Engineer: The target is a DUF971 domain-containing protein from a Blastocatellia bacterium: MNAHAAVRPRAIKKIGASELHILWSDGHTSIYRASYLRRHCRCALCVDEWTGRPLLAPEAIPDDLTIVSVELVGQYALHFQWSDGHSTGIYPFAQLRALCPCEQCAGASSSHAPLT

The starting nanobody, numbered sequentially along its chain, is: QVQLVESGGGLAKPGGSLRLSCVATGTISEMTVVGWYRQAPGKDRELVAEILLGGYLRYADSVKGRFTISRDDAKNAVYLQMSDLKSEDTAVYYCNIEDYSGYSGRLGGRKYWGQGTRVTVSS

Here is the predicted structure of the unmutated complex.
């Protein structure tokens, strides 16, 4: 058995230009807008490595941003190419699960992915 | 081997109805995503309807309100109810099933296609 209590993706599918759908091992389905994920990028261009404070202004990201490509990074993350040319961010599955925007996840402080 | 067998096509008049069926045979593990596509003569294959992850439905604009996709997991079957048929609905209709149940299928899945069933709408 995997000793990690991590939630893992069972299916990952890009829908149209601007949506990513993930079915998780806990049975939850997350639907992400491209712009939403882009605004949560944690790379060194988007977040100060020393302080953790955002360097990215969310309003600078257009609502109609698209996903040019999505790739698996090992067995732990996704990498995106965004239509604004940004491609330096890696999104671990734990981060993606925690970012689920649905009302159930967003309406409680437990909006992070369970690591079970 | 998994095979998808479509049936229910045929000749219809404008305004008529048809019900397409697709049955998966062989050892399919999961119907994670299911869909119907069509290809008219001289055109590219296009999405008609699909049931996505979590049961989310997607329809081509040209068929919204006229076509309904459904599934029966106990029978490994996918259906397309077609109503108010138009001449532009004339095409070969293909069933598509994606199986994400294997580890290697997490992104993209294994995709299966049927051989198609012909629908002709003419007066």
């Amino acid at each position: 058995m995997n000793a990690h209590a991590a939630v893992r993706p069972r299916a990952i599918k890009k829908i149209g230009a601007s949506e990513l759908h993930i079915l998780w091992s806990d049975g939850h389905t997350s639907i992400y807008r491209a712009s939403y994920l882009r605004r949560h990028c944690r790379c060194a261009l988007c977040v100060d490595e020393w302080t953790g404070r955002p360097l990215l202004a969310p309003e600078a990201i257009p609502d109609d941003l698209t996903i040019v490509s999505v790739e698996l990074v090992g067995q732990y993350a996704l990498h995106f190419q965004w239509s604004d040319g940004h491609s330096t961010g890696i999104y671990p599955f734990a981060q993606l699960r925690a970012l689920c925007p649905c009302e159930q996840c967003a309406g409680a402080s437990s909006s992070h992915a369970p690591l079970t | 081997q998994v095979q998808l067998v479509e049936s229910g096509g045929g000749l219809a008049k404008p305004g008529g109805s048809l019900r397409l069926s697709c049955v998966a045979t062989g050892t399919i593990s999961e119907m994670t995503v299911v869909g119907w596509y069509r290809q008219a003569p001289g055109k590219d294959r296009e999405l008609v309807a699909e049931i996505l992850l979590g049961g989310y439905l997607r329809y081509a604009d040209s068929v919204k309100g006229r076509f309904t996709i459904s599934r029966d997991d106990a029978k490994n079957a996918v259906y397309l109810q077609m109503s108010d048929l138009k001449s532009e609905d004339t095409a070969v209709y293909y069933c598509n099933i994606e199986d994400y149940s294997g580890y290697s299928g997490r992104l993209g899945g294994r995709k299966y296609w049927g051989q198609g069933t012909r629908v002709t709408v003419s007066s």

Analyst: All structures and binding effects here are computed predictions, not measurements.

Engineer: The first candidate changes L to F at position 52, E to Q at 98 and Y to E at 100. The binder's L52 in CDR2 rests on target K13 and I15. In CDR3, E98 forms a salt bridge with K13 and Y100 touches A11. I can only afford candidates that improve binding. Does this qualify?

Analyst: It doesn't; predicted binding falls sharply, and no reliable pose emerges. Glutamine removes the charge paired with K13, a plausible cause, though the other mutations could contribute.

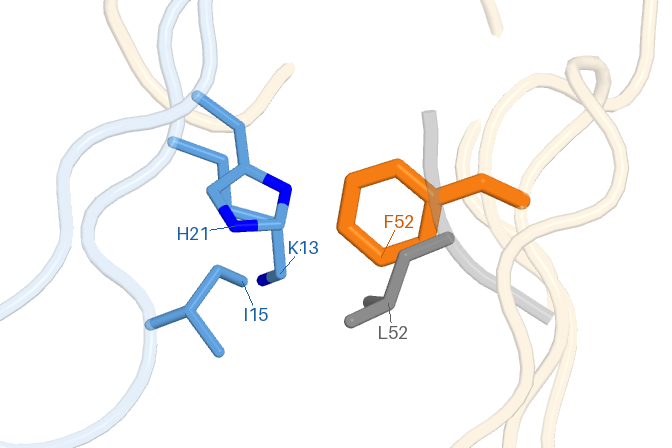
L to F at position 52 near target K13, I15 and H21, with the old side chain gray, the new one orange and target residues blue. Throughout, dashed lines are the polar contacts of just the one model drawn; the text follows the consensus of the predictions, so the two can differ.

Engineer: Next are L to M at position 53, E to S at 98 and R to K at 106. Binder L53 lies against target A11, H21, I22 and L23, E98 pairs with K13, and R106 has no stable partner. How does recognition change?

Analyst: Predicted recognition worsens greatly, leaving the binder's placement uncertain. Serine cannot make the salt bridge, and flexible methionine may fit less snugly than leucine.

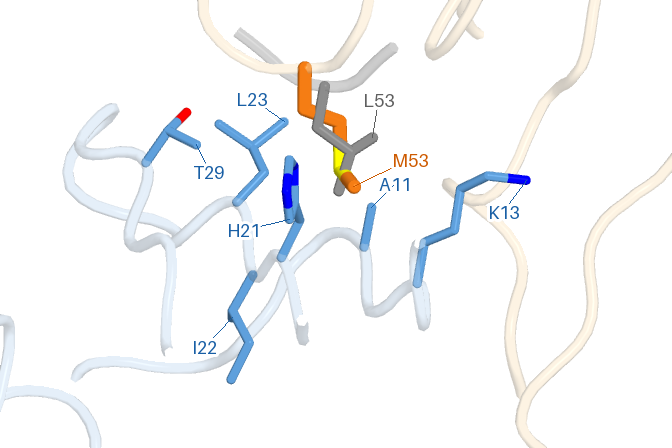
L to M at position 53, with target A11, H21, I22 and L23.

Engineer: Take L to R at position 52 and L to F at 53, the binder leucines covering target K13 and I15 and the patch around H21. Is this a worse binder than the baseline?

Analyst: Yes, it is predicted to bind far worse, with no dependable pose. Arginine would put a positive charge beside K13 and nonpolar I15, though its effect can't be separated from phenylalanine's.

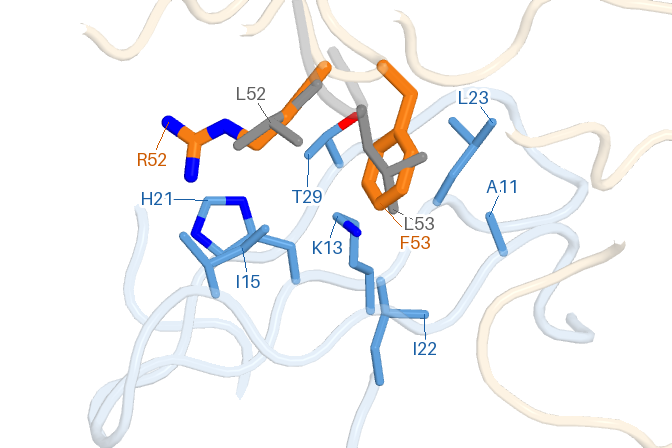
L to R at position 52 and L to F at 53, near target K13, I15, H21 and L23.

Engineer: Consider Y to H at position 56, R to I at 58 and R to Q at 106. In CDR2, Y56 leans on target H21 and R58 on I15, while R106 is unengaged. Does affinity improve?

Analyst: No, predicted affinity drops. Binder H56 still meets H21, but I58 only grazes I15 and Q106 hardly reaches L72. The smaller side chains at 56 and 58 may bury less surface, with little gained at 106.

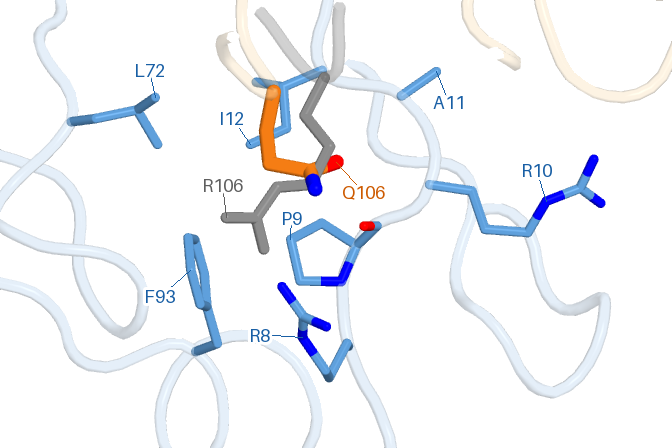
R to Q at position 106, with target P9, R10, I12 and L72.

Engineer: Do E to L at position 98 and Y to K at 103 make the binder stickier? Its E98 pairs with target K13, and Y103 has no lasting contact.

Analyst: No, it is predicted to be much less sticky, and finds no convincing pose. Since Y103 contributes little visible contact, the likelier cause is leucine leaving K13 without its acidic partner.

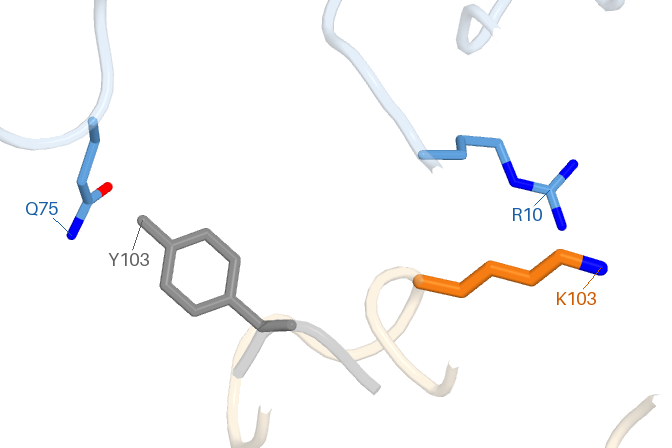
Y to K at position 103, with target R10 and Q75.

Engineer: What happens to binding with Y to R at position 56, S to G at 104 and R to I at 106? Binder Y56 touches target H21, and neither CDR3 residue has a steady partner.

Analyst: Predicted binding improves, and this becomes the baseline. Binder I106 nestles against target P9, R10 and L72 and forms a backbone-to-backbone hydrogen bond with I12. R56 rests on I31, while G104 stays free. Elsewhere, binder Y100 gains K13 and R58 loses I15. A nonpolar residue at 106 probably anchors the loop against the target's strand, although no mutation is isolated.

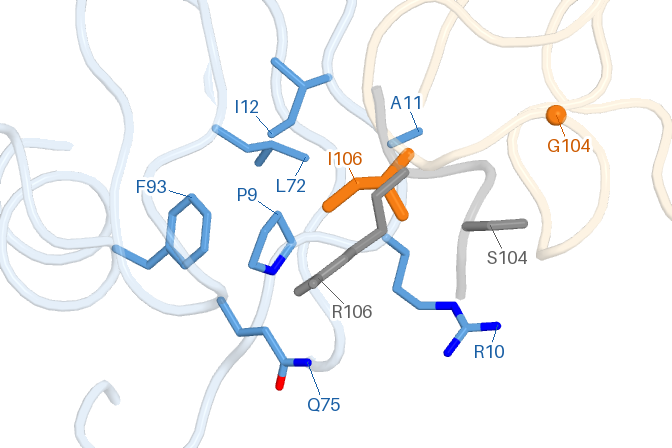
R to I at position 106 and S to G at 104, with target P9, R10, I12 and L72.

Engineer: Now L to R at position 53 and Y to H at 100. Binder L53 covers target A11 and H21 through L23, and Y100 contacts A11 and K13. Does this earn a place in a budget reserved for better binding?

Analyst: It doesn't; computed binding goes far down, and the pose is unresolved. Arginine brings charge to a largely nonpolar patch, and histidine offers less ring surface than tyrosine. Either could hurt.

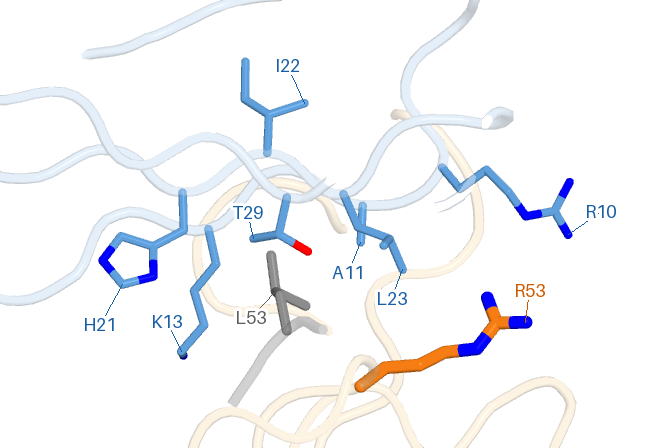
L to R at position 53, with target A11, H21, I22 and L23.

Engineer: How do L to N at position 52 and L to H at 53 alter recognition? Binder L52 now touches only target I15, and L53 still sits on A11 and H21 through L23.

Analyst: Recognition is predicted to be far poorer, without a trustworthy pose. Both replacements are polar, so they would probably give up water without finding enough hydrogen-bond partners in return.

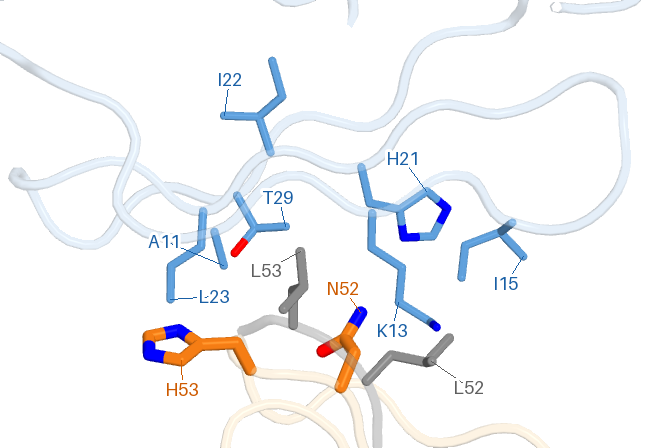
L to N at position 52 and L to H at 53, near target I15, A11, H21 and L23.

Engineer: This candidate has L to R at position 53, Y to P at 100 and I to S at 106. The old residues contact the target's H21 patch, A11 and K13, and P9, R10, I12 and L72, respectively. Does it bind worse than the baseline?

Analyst: Yes, far worse in the prediction, with no settled pose. Three hydrophobic contacts are disrupted together, and proline may also distort CDR3, so the blame can't be assigned.

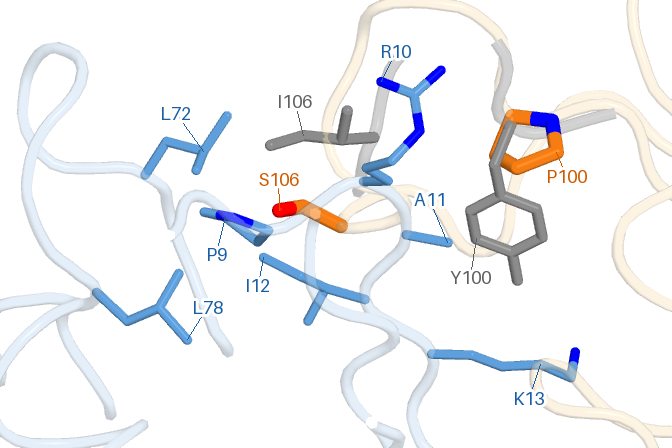
Y to P at position 100 and I to S at 106, with target P9, A11, K13 and L72.

Engineer: Tell me whether L to T at position 53 and L to Y at 107 improve affinity. Binder L53 occupies the target's H21 patch, and L107 fits against I12, V70, E71 and L72.

Analyst: No, expected affinity drops steeply, and the complex has no clear arrangement. Threonine may underfill its site, while tyrosine may be too bulky for the space between those strand residues.

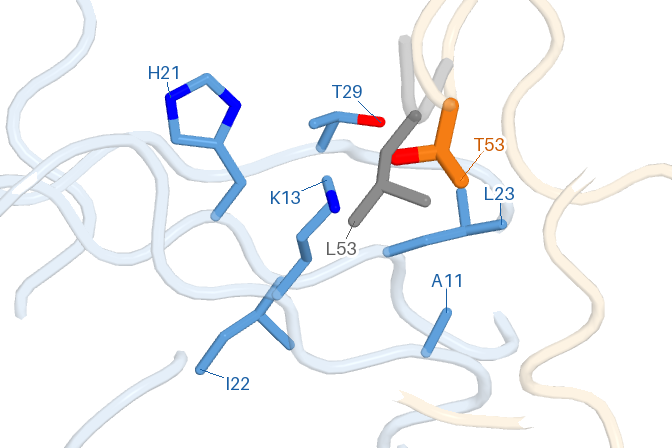
L to T at position 53, with target A11, H21, I22 and L23.

Engineer: Is the binder stickier with R to Y at position 56 and L to I at 107? Its R56 lies on target I31, and L107 on I12 and V70 through L72.

Analyst: Yes, it is predicted to be stickier, and both mutations enter the baseline. Each new residue keeps the same partners, so the contacts don't explain the gain. Tyrosine may suit nonpolar I31 better, or isoleucine's branching may favor an extended backbone.

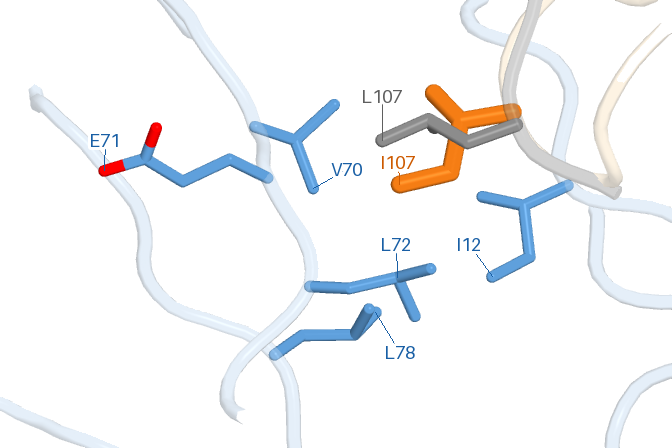
L to I at position 107, with target I12, V70, E71 and L72.

Engineer: What happens if we go with T to N at position 32, G to S at 105 and I to L at 106? T32 in CDR1 skims target A11, G105 has no regular contact, and I106 touches P9, R10 and L72 while hydrogen-bonding to I12.

Analyst: Modelled binding improves, and all three carry forward. Binder L106 keeps those interactions and adds packing against I12. N32 just brushes L23, S105 stays unengaged, and L53 loses I22 and L23. A closer fit at 106 is a plausible but unproven explanation.

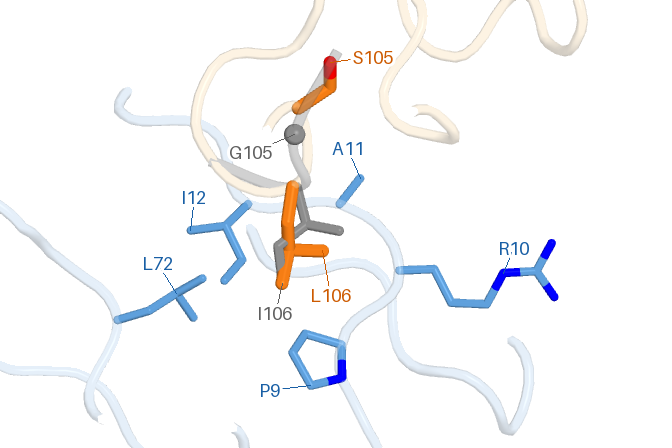
I to L at position 106 and G to S at 105, with target P9, R10, I12 and L72.

Engineer: Next come N to I at position 32, L to N at 53 and I to W at 107. Binder N32 brushes target L23, L53 touches A11 and H21, and I107 meets I12 and V70 through L72. If I pay only for improved binding, does this qualify?

Analyst: It doesn't; predicted binding falls a long way, with no credible pose. Tryptophan may overcrowd its site, and asparagine removes a hydrophobic contact at 53.

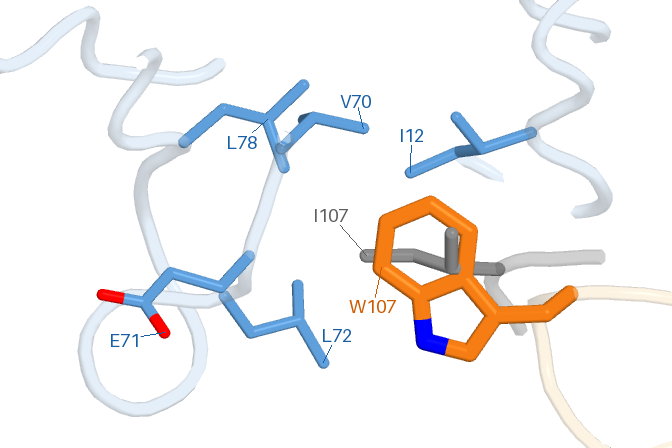
I to W at position 107, with target I12, V70, L72 and L78.

Engineer: How is recognition affected by Y to V at position 56, R to Y at 58 and Y to Q at 100? Binder Y56 rests on target T29 and I31, R58 grazes I15, and Y100 contacts A11 and K13.

Analyst: Computed recognition deteriorates badly, and the pose becomes uncertain. Two contacting rings disappear, and a new one at the marginal position 58 may be unable to compensate.

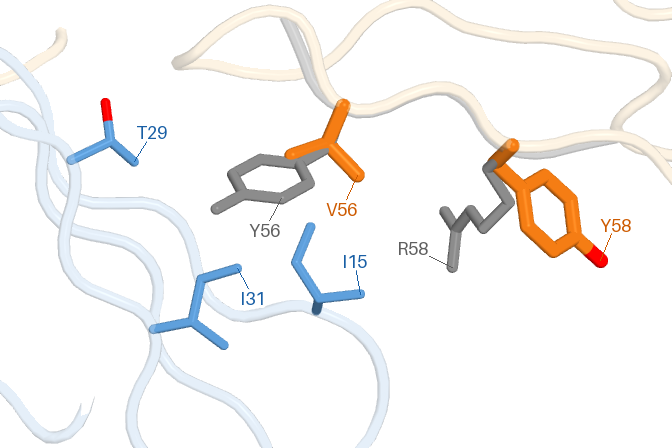
Y to V at position 56 and R to Y at 58, with target I15, T29 and I31.

Engineer: Is the binder worse than the baseline after E to T at position 98 and I to F at 107? Its E98 pairs with target K13, and I107 lies against I12 and V70 through L72.

Analyst: Yes, it is expected to bind far worse, and no pose stands out. Losing the acid and introducing a ring at 107 both echo earlier losses, so either could be responsible.

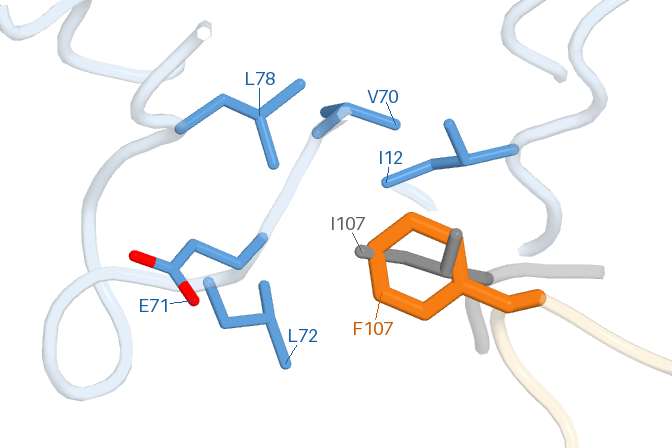
I to F at position 107, with target I12, V70, E71 and L72.

Engineer: Does affinity rise with V to E at position 33 and Y to M at 56? V33 in CDR1 touches target K13, and Y56 covers T29 and I31.

Analyst: No, predicted affinity plunges, with no reliable placement. An acid near lysine looks attractive, but binder E98 already serves K13. A second might repel it while sacrificing valine's nonpolar contact. Losing the ring at 56 could also matter.

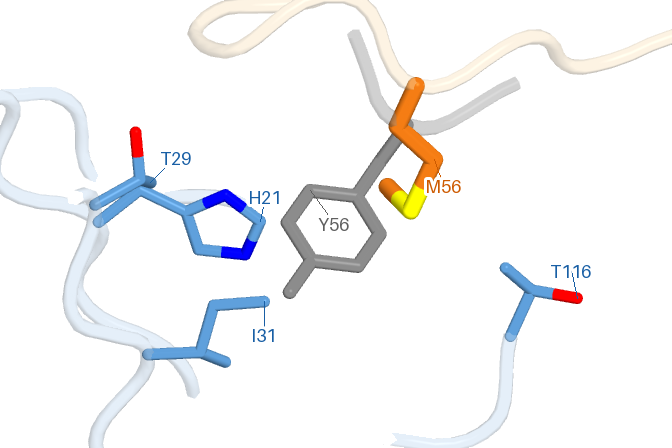
Y to M at position 56, with target H21, T29 and I31.

Engineer: Do L to V at position 52, L to F at 53 and E to D at 98 make it stickier? Binder L52 touches target K13 and I15, L53 touches A11 and H21, and E98 pairs with K13.

Analyst: No, it is predicted to be less sticky. Binder D98 keeps the salt bridge, V52 trades K13 for H21, and F53 adds I22, L23 and T29. Y56 gains H21 and a hydrogen bond to E19, and R58 regains I15, but Y100 loses K13. Thinner packing around K13 may outweigh the additions, though the contacts don't settle it.

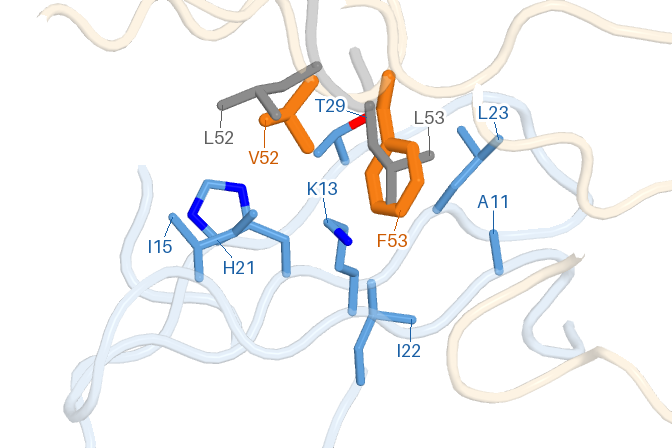
L to V at position 52 and L to F at 53, with target K13, I15, H21 and L23.

Engineer: Which design comes out best overall?

Analyst: The one carrying N32, G104, S105, L106 and I107, with Y56 restored. It has a confident modelled interface and is predicted to bind far better than the start. Its sequence is: QVQLVESGGGLAKPGGSLRLSCVATGTISEMNVVGWYRQAPGKDRELVAEILLGGYLRYADSVKGRFTISRDDAKNAVYLQMSDLKSEDTAVYYCNIEDYSGYGSLIGGRKYWGQGTRVTVSS

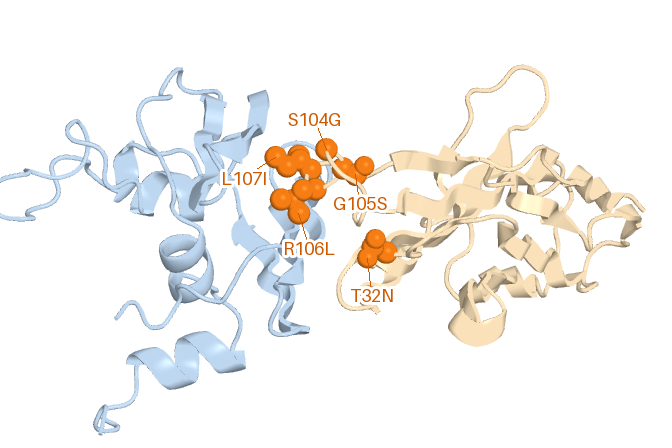
The final complex, with the target pale blue, the binder pale orange and side chains that differ from the start as orange spheres.

Engineer: What does this target want from a binder?

Analyst: The predictions favor medium-sized aliphatic residues in CDR3, with L106 against target P9, R10, I12 and L72, and I107 against I12 and V70 through L72. The backbones of binder L106 and G108 hydrogen-bond to I12.

They also favor an acid at 98 paired with target K13, with binder V33, L52 and Y100 packed around that lysine. Binder E30 pairs with target R10, though it is never varied. In CDR2, leucines at 52 and 53 cover I15, A11 and H21, and Y56 covers T29 and I31.

The predictions argue against a neutral residue at 98, polar or charged residues at 52 and 53, aromatic rings at 107 and replacing Y100. Every candidate combines mutations, so these preferences are inferences from recurring patterns.